Designing a minibinder for the sulfur relay protein DsrC

The surface that this binder covers on DsrC, a sulfur relay protein from Pseudonocardiaceae, is made of helices and their adjoining loops. The binder is a helical miniprotein of 68 residues. All structures and outcomes here come from computational prediction, and none has been confirmed by experiment.

Target sequence: MAQKTYGRTEVAANDEGFLTNPSDWSDDVALGIANEYGVPELTDEHWAIIRCVREAHDQNRAIPPLRALSTKSGVSMRQMHQLFPSGAVLAQIARIAGVSKPTTCL

Starting binder sequence: QAALSDEETDEAYEDLYRFYEEFEREAERGASRAARRRRALRILRFAKQHFDPEIYERIRRRLERILQ

The two are predicted to dock like this:
């Protein structure tokens, strides 16, 4: 477990960079994690995805599949590819949203 | 450049994301650079078939950075 600093905020993260204390998450932490991926700002489309992930995770501790996330957020699959440049996109979205690592990749 | 239906577009992206994940897992398991290059070329062949040139080029650049 390691401490990471995003802006002026110090947070605890596991070896893969996922937050271990959900209350550490904030808009600034989300942006800081996004900056690590080379995403310089979080647009309305990013936040639509992030909100959907956080809401779903609050309800059942799960992250929706990418197609479901696209439908609920109104952000197309094409846009998600542009917004989130990692190959492991669901894990990237989970880190930025401050939720636990998804159990199965897609 | 033919327009795909929404369902066909979603299927192509789901396949692409699965291929990315498999590609990363192969690296974690110590796949040789030659094997990783061959997998990348298969992903690019798929991408050329299913996406317009702009998206294909984004995929190519992403794979190239990962291989470096």
């Amino acid at each position: 477990m390691a401490q990471k600093t995003y802006g002026r905020t110090e947070v605890a993260a596991n070896d893969e960079g996922f937050l271990t204390n959900p209350s550490d998450w904030s808009d600034d932490v989300a942006l800081g994690i996004a900056n690590e991926y080379g995403v310089p700002e979080l647009t309305d489309e990013h936040w639509a995805i992030i909100r959907c992930v956080r809401e779903a995770h609050d309800q059942n501790r799960a992250i929706p599949p990418l197609r479901a996330l696209s439908t609920k957020s109104g952000v197309s699959m094409r846009q998600m590819h542009q917004l989130f440049p990692s190959g492991a996109v669901l894990a990237q979205i989970a880190r930025i949203a401050g939720v636990s690592k998804p159990t199965t990749c897609l | 450049q033919a327009a795909l239906s929404d369902e066909e577009t979603d299927e192509a992206y789901e396949d692409l994301y699965r291929f990315y994940e498999e590609f990363e897992r192969e690296a974690e398991r110590g796949a040789s650079r030659a094997a990783r290059r061959r997998r990348a070329l298969r992903i690019l062949r798929f991408a050329k078939q299913h996406f317009d040139p702009e998206i294909y080029e984004r995929i190519r650049r992403r794979l190239e950075r990962i291989l470096q």

Each trial makes changes to the working design, the best binder so far, and is compared with it.

1. What do Asp10Glu and Tyr17Ile, both in the binder's first helix, do to the starting design? They are expected to hurt, and neither is kept. One lengthens an acidic side chain and the other trades an aromatic ring for a branched hydrocarbon. Neither version can be placed reliably on the target, so contacts cannot explain the difference.

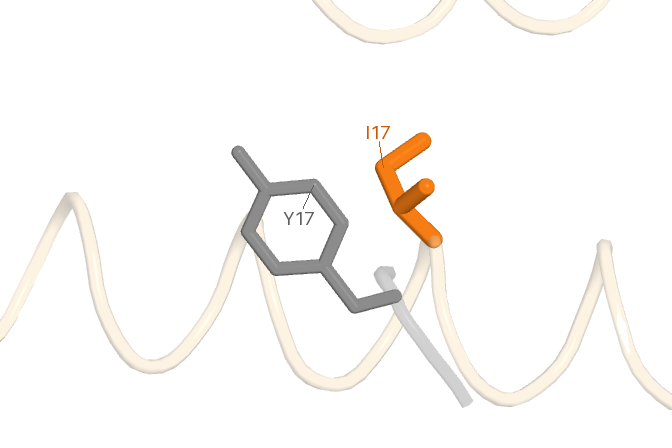
Tyr17Ile, with the old binder laid onto the new pose, shows the old side chain in gray and the new in orange, while target residues, blue in other close-ups, are too distant to be drawn. In every panel, a dashed line is a polar contact in that particular model; the text counts only contacts that most of the models share.

2. How does the design fare with Asp10Tyr and Arg18Glu, in the same helix? This pair is also expected to hurt, and the starting design stays. An acid becomes aromatic and a positive charge turns negative, but the binder's placement remains uncertain and neither change can be singled out.

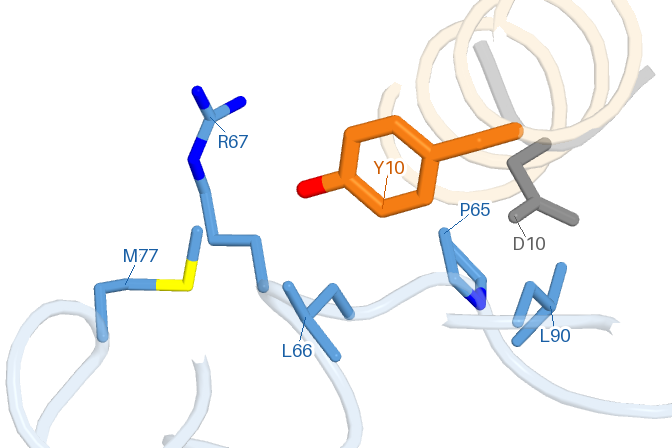
Asp10Tyr, with the old binder laid onto the new pose, is shown near target Leu66, Arg67 and Met77.

3. What follows from Glu11Asp and Glu24Val, toward opposite ends of the first helix? They are expected to help greatly, and both enter the working design. The binder now has a well-defined position, with its Asp11 forming a salt bridge to target Arg67 and its Val24 resting against target Gly87. Glycine leaves the loop backbone exposed, which may suit a compact nonpolar neighbor, while the shorter acid may hold its charge more steadily near the arginine. The credit belongs to the pair.

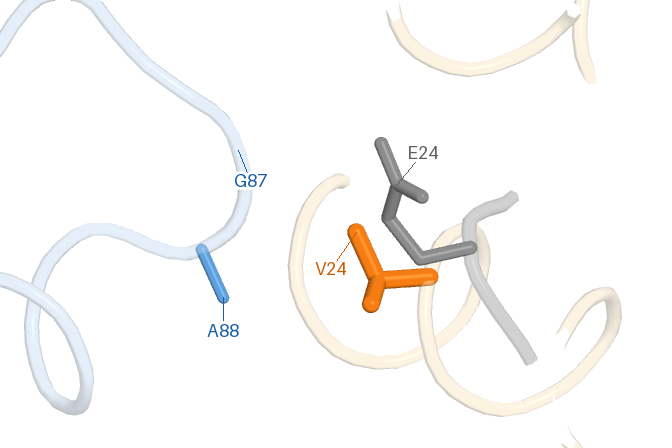
Glu24Val is shown beside target Gly87 and Ala88.

4. What happens with Tyr17Val and Glu21Arg, one helical turn apart? They are expected to hurt badly and are dropped. In the working design, Tyr17 lies against target Leu66, Met77, His81 and Val89 and hydrogen bonds to the backbone of Met77 and His81, while binder Glu21 only grazes target Ala88. The variant has no dependable placement. Valine may be too short to fill this largely nonpolar site, though the charge reversal could also contribute.

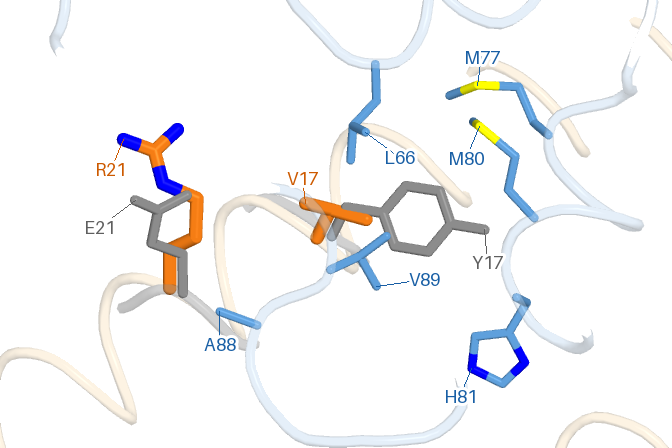
Tyr17Val and Glu21Arg are laid onto the earlier pose, near target Leu66, Met77, His81, Ala88 and Val89.

5. How does Glu14Asp, alone in the first helix, affect the design? It is expected to hurt severely, so Glu14 stays. That glutamate forms a salt bridge with target Arg67, and with aspartate the binder's position becomes uncertain. The charge is the same and the side chain is just one carbon shorter, which suggests that reach matters here.

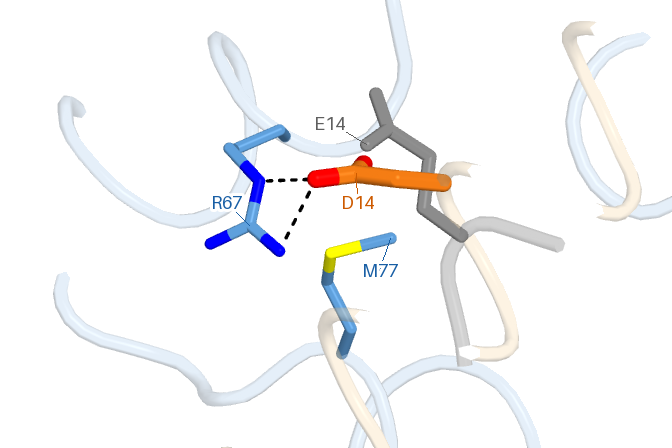
Glu14Asp is shown with target Arg67 and Met77.

6. What comes of lengthening two neighboring acids with Asp10Glu and Asp11Glu? The pair is expected to hurt greatly and is discarded. Beforehand, binder Asp10 touches target Met77 and binder Asp11 pairs with target Arg67. Afterward, no reliable arrangement emerges. Restoring Glu11 undoes part of trial 3, hinting that the shorter acid matters, although this trial cannot separate the two changes.

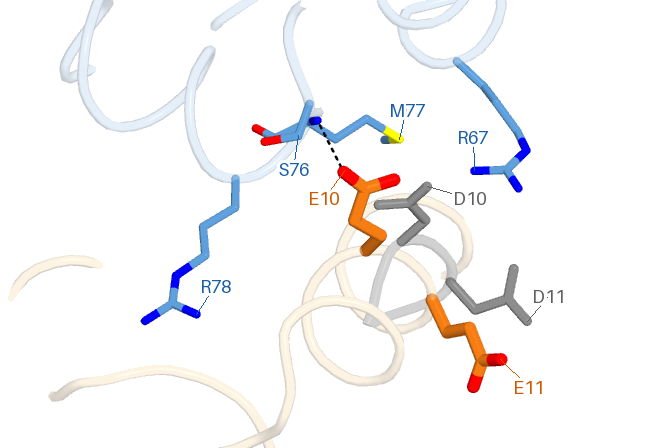
Asp10Glu and Asp11Glu appear with target Arg67, Ser76, Met77 and Arg78.

7. What is the effect of Asp10Met in the first helix with Arg58Thr in the third? They are expected to hurt badly, and the working design stands. Its Asp10 meets target Met77 and its Arg58 leans on target Gln82, whereas the variant cannot be positioned with confidence. Removing an acid near the target's arginines could be costly, as could losing the long reach of binder Arg58.

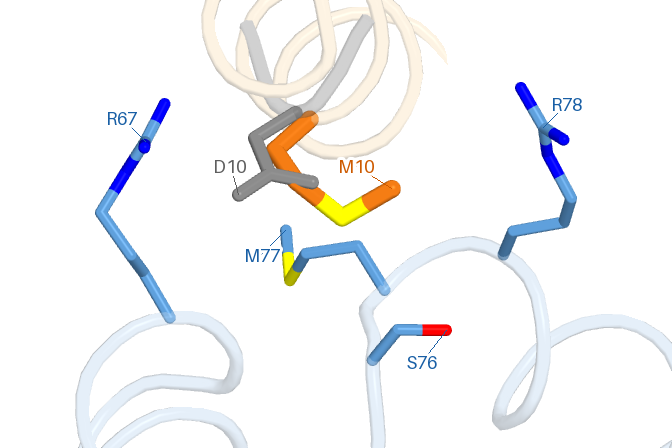
Asp10Met is laid onto the earlier pose, near target Arg67, Met77 and Arg78.

8. Where do Tyr20His and Glu21Val, both in the first helix, leave the design? They are expected to hurt a great deal and are not kept. Binder Tyr20 sits against target His81 and hydrogen bonds to it, while binder Glu21 only brushes target Ala88. The variant loses its defined placement. Histidine may not reproduce that bond, or valine, a poor helix former, may unsettle this stretch.

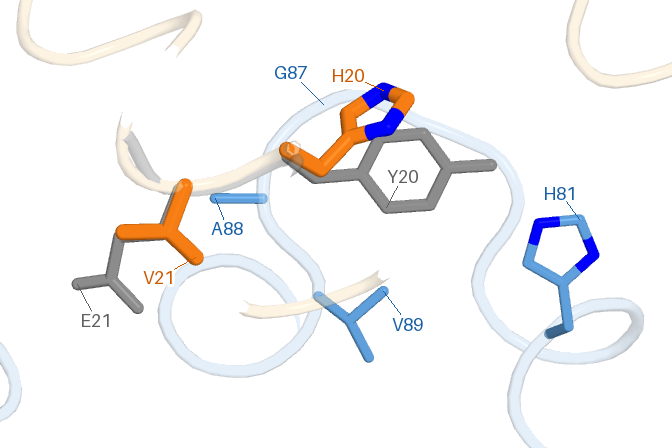
Tyr20His and Glu21Val are laid onto the earlier pose, beside target His81, Gly87, Ala88 and Val89.

9. What does Ile55Glu do in the third helix? It is expected to help and joins the working design. Isoleucine has no lasting contact with the target, but glutamate lies along target Arg78, forms a salt bridge with it and hydrogen bonds to target His81. Binder Asp52 also pairs with that arginine, and binder Leu16 meets the histidine. These gains appear to outweigh a new close approach between the positive charges of binder Arg58 and target Arg78.

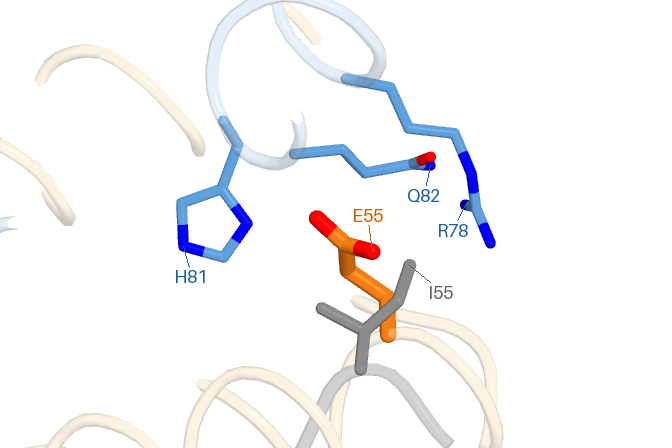
Ile55Glu is shown with target Arg78, His81 and Gln82.

10. How does Asp10Glu fare on its own? It is expected to make little difference, so Asp10 stays. Glutamate keeps the contact with target Met77 and adds a salt bridge to target Arg67, and binder Glu54 pairs with target Arg78. However, binder Tyr17 loses its hydrogen bond to the target's Met77 backbone, perhaps offsetting the gains. This points toward Asp11Glu as the trouble in trial 6, though the working design has since acquired Glu55.

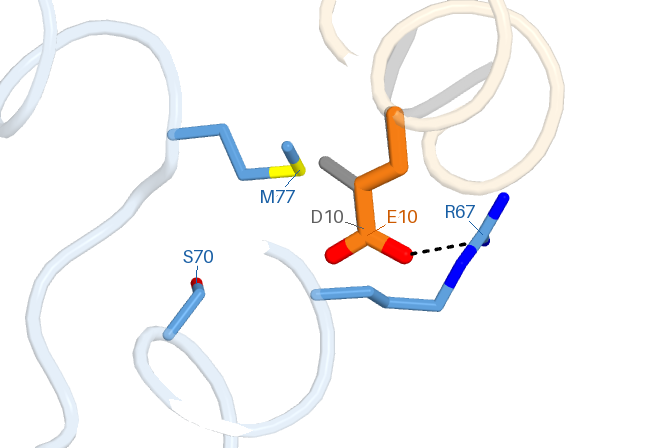
Asp10Glu appears beside target Arg67, Ser70 and Met77.

11. What happens when Tyr17Met and Tyr20Glu replace two rings in the first helix? They are expected to help, and both are carried forward. Met17 gives up tyrosine's hydrogen bonds but still nestles among target Leu66, Met77, His81 and Val89, while Glu20 keeps a hydrogen bond to target His81. Binder Glu14 now touches target Met77, and binder Glu21 and Val24 settle against target Ala88. Slimmer, flexible side chains may let the helix sit more snugly, though neither change is tested alone. In exchange, binder Asp52 loses its salt bridge, and binder Glu55 retains only its bridge to target Arg78.

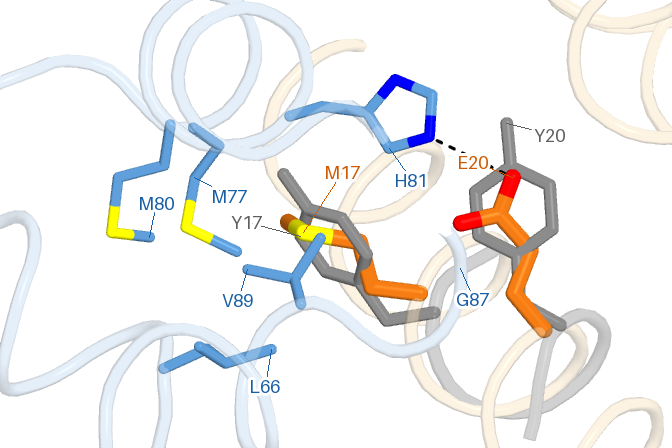
Tyr17Met and Tyr20Glu are shown among target Leu66, Met77, His81, Gly87 and Val89.

12. What results from Tyr13Phe, which removes a hydroxyl group in the first helix? It is expected to leave things about the same and is not adopted. Either ring lies against target Met77, Arg78 and His81. The hydrogen bond to target Arg78 disappears, and binder Glu20 fits less closely against target His81, so the ring seems to matter more than its hydroxyl.

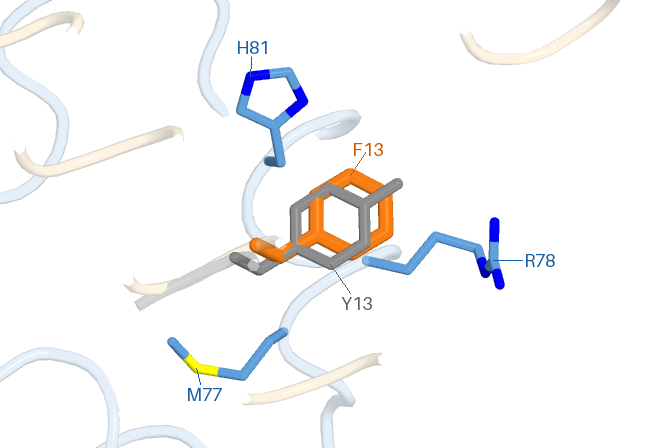
Tyr13Phe is shown with target Met77, Arg78 and His81.

13. What if Tyr13Phe comes with Glu22Leu, farther along the helix? The pair is expected to be roughly neutral, and the working design stays. Phenylalanine again keeps the ring contacts, and neither residue at binder position 22 steadily touches the target. Small shifts along the target loop may cancel out: binder Glu21 gains a backbone hydrogen bond with target Gly87, for example, while binder Val24 leaves target Ala88.

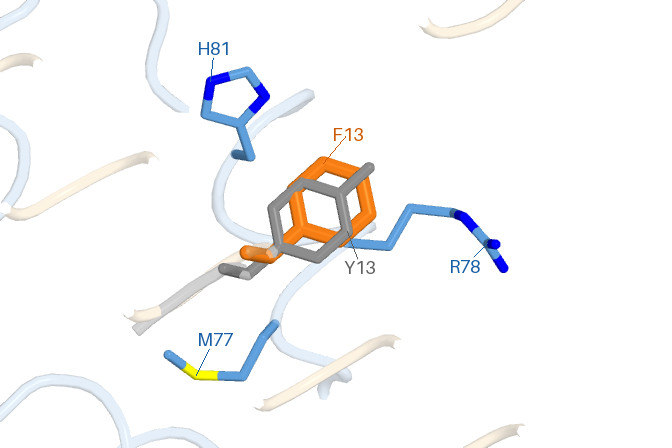
Tyr13Phe appears beside target Met77, Arg78 and His81.

14. How does the design respond to Glu22Asp alone? No appreciable effect is expected, and Glu22 remains. Neither acid makes lasting contact with the target, which may be why shortening is tolerated here, unlike at binder position 14. A new salt bridge between binder Glu7 and target Arg67 brings no clear benefit.

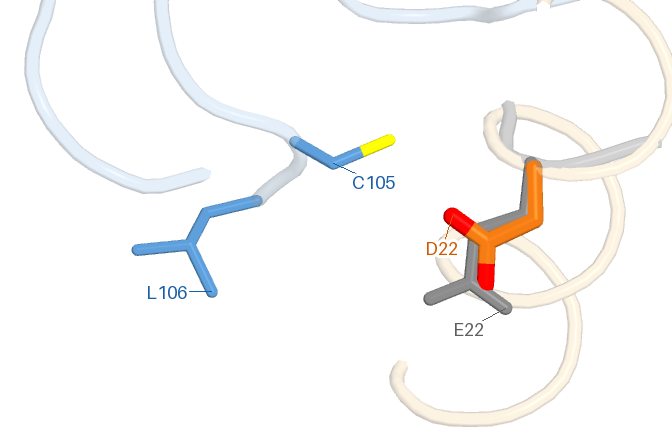
Glu22Asp is shown with target Cys105 and Leu106.

15. What does combining Glu20Gln with Glu22Asp do? It is expected to hurt, and both changes are dropped. Since Glu22Asp alone is neutral, glutamine is the likelier cause. It still hydrogen bonds to target His81 but now rests against target Gly87. Binder Arg58 loses its contacts with target His81 and Gln82, binder Arg62 trades a bond to the target backbone at Gly87 for one at Ser86, and binder Arg25 nears the similarly charged target Lys101. The acid at position 20 may help organize the third helix's arginines.

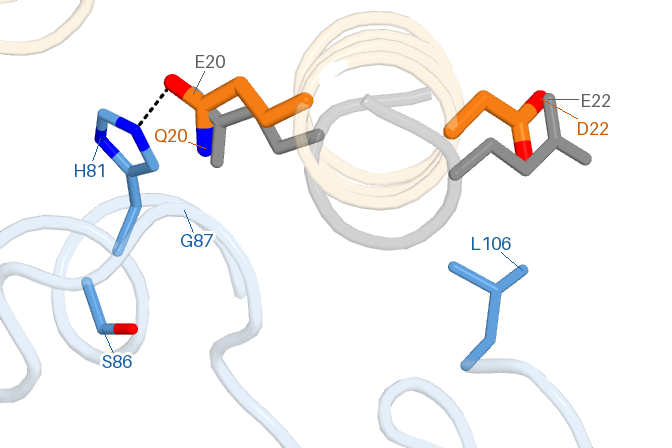
Glu20Gln and Glu22Asp appear with target His81, Ser86, Gly87 and Leu106.

16. What is the outcome of Asp11Trp with Glu20Val, both in the first helix? They are expected to hurt severely and are discarded. Tryptophan cannot replace the salt bridge to target Arg67, nor valine the side-chain hydrogen bond to target His81. Either loss could explain why the binder no longer finds a convincing position.

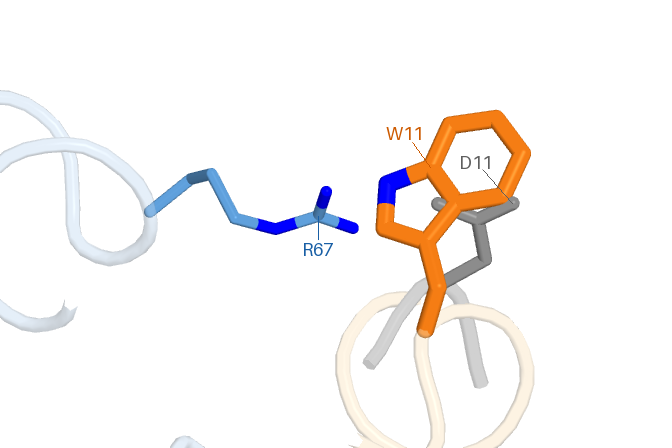
Asp11Trp is laid onto the earlier pose, beside target Arg67.

17. What does Glu22Ile do on its own? It is expected to hurt greatly, so Glu22 stays. Neither side chain steadily touches the target, yet the binder shifts. Its Met17 gains contact with target Met80 and backbone hydrogen bonds with target Ala88 and Val89, while its Asp10 and Glu14 lose contacts with target Arg67 and its Leu16 leaves target His81. Contacts at position 22 do not explain this. Since leucine and aspartate are tolerated, isoleucine's branching next to the backbone may disturb the helix.

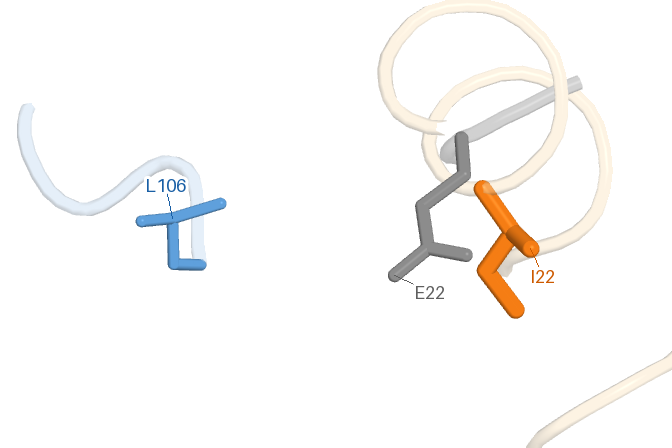
Glu22Ile is shown with target Leu106.

The best design overall comes from trial 11 and carries Glu11Asp, Tyr17Met, Tyr20Glu, Glu24Val and Ile55Glu. Its interface is modelled with confidence and is predicted to be far better than that of the starting design.

Final binder sequence: QAALSDEETDDAYEDLMRFEEEFVREAERGASRAARRRRALRILRFAKQHFDPEEYERIRRRLERILQ

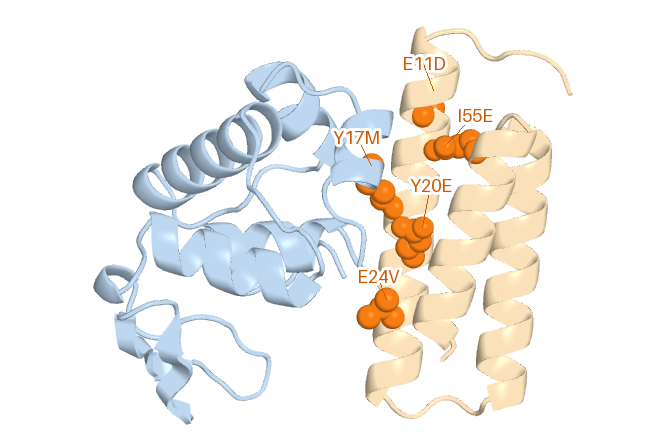
The final complex shows the target in pale blue and the binder in pale orange, with side chains that differ from the start as orange spheres.

The predictions favor a binder that offers acids to the target's arginines and covers the nonpolar patch beside them. Target Arg67 is served by a short acid at binder position 11 and a longer one at 14, with either acid acceptable at 10, and target Arg78 by glutamate at 55. In the center, they favor an aromatic ring at binder position 13 and flexible, nonpolar methionine at 17, together with glutamate at 20 to hydrogen bond with target His81. Compact valine at binder position 24 suits the target loop at Gly87 and Ala88. From the third helix, binder Arg58 and Arg62 engage target His81 and its neighbors, and binder Ile66 meets the loop, though their individual worth is untested.

The predictions argue against shortening binder Glu14, neutralizing Glu20 to glutamine or placing isoleucine at 22, even though that position makes no steady contact. Less certainly, because the evidence comes from paired changes, they also disfavor larger residues at 11 and short, branched ones at 17, 20, 21 or 58.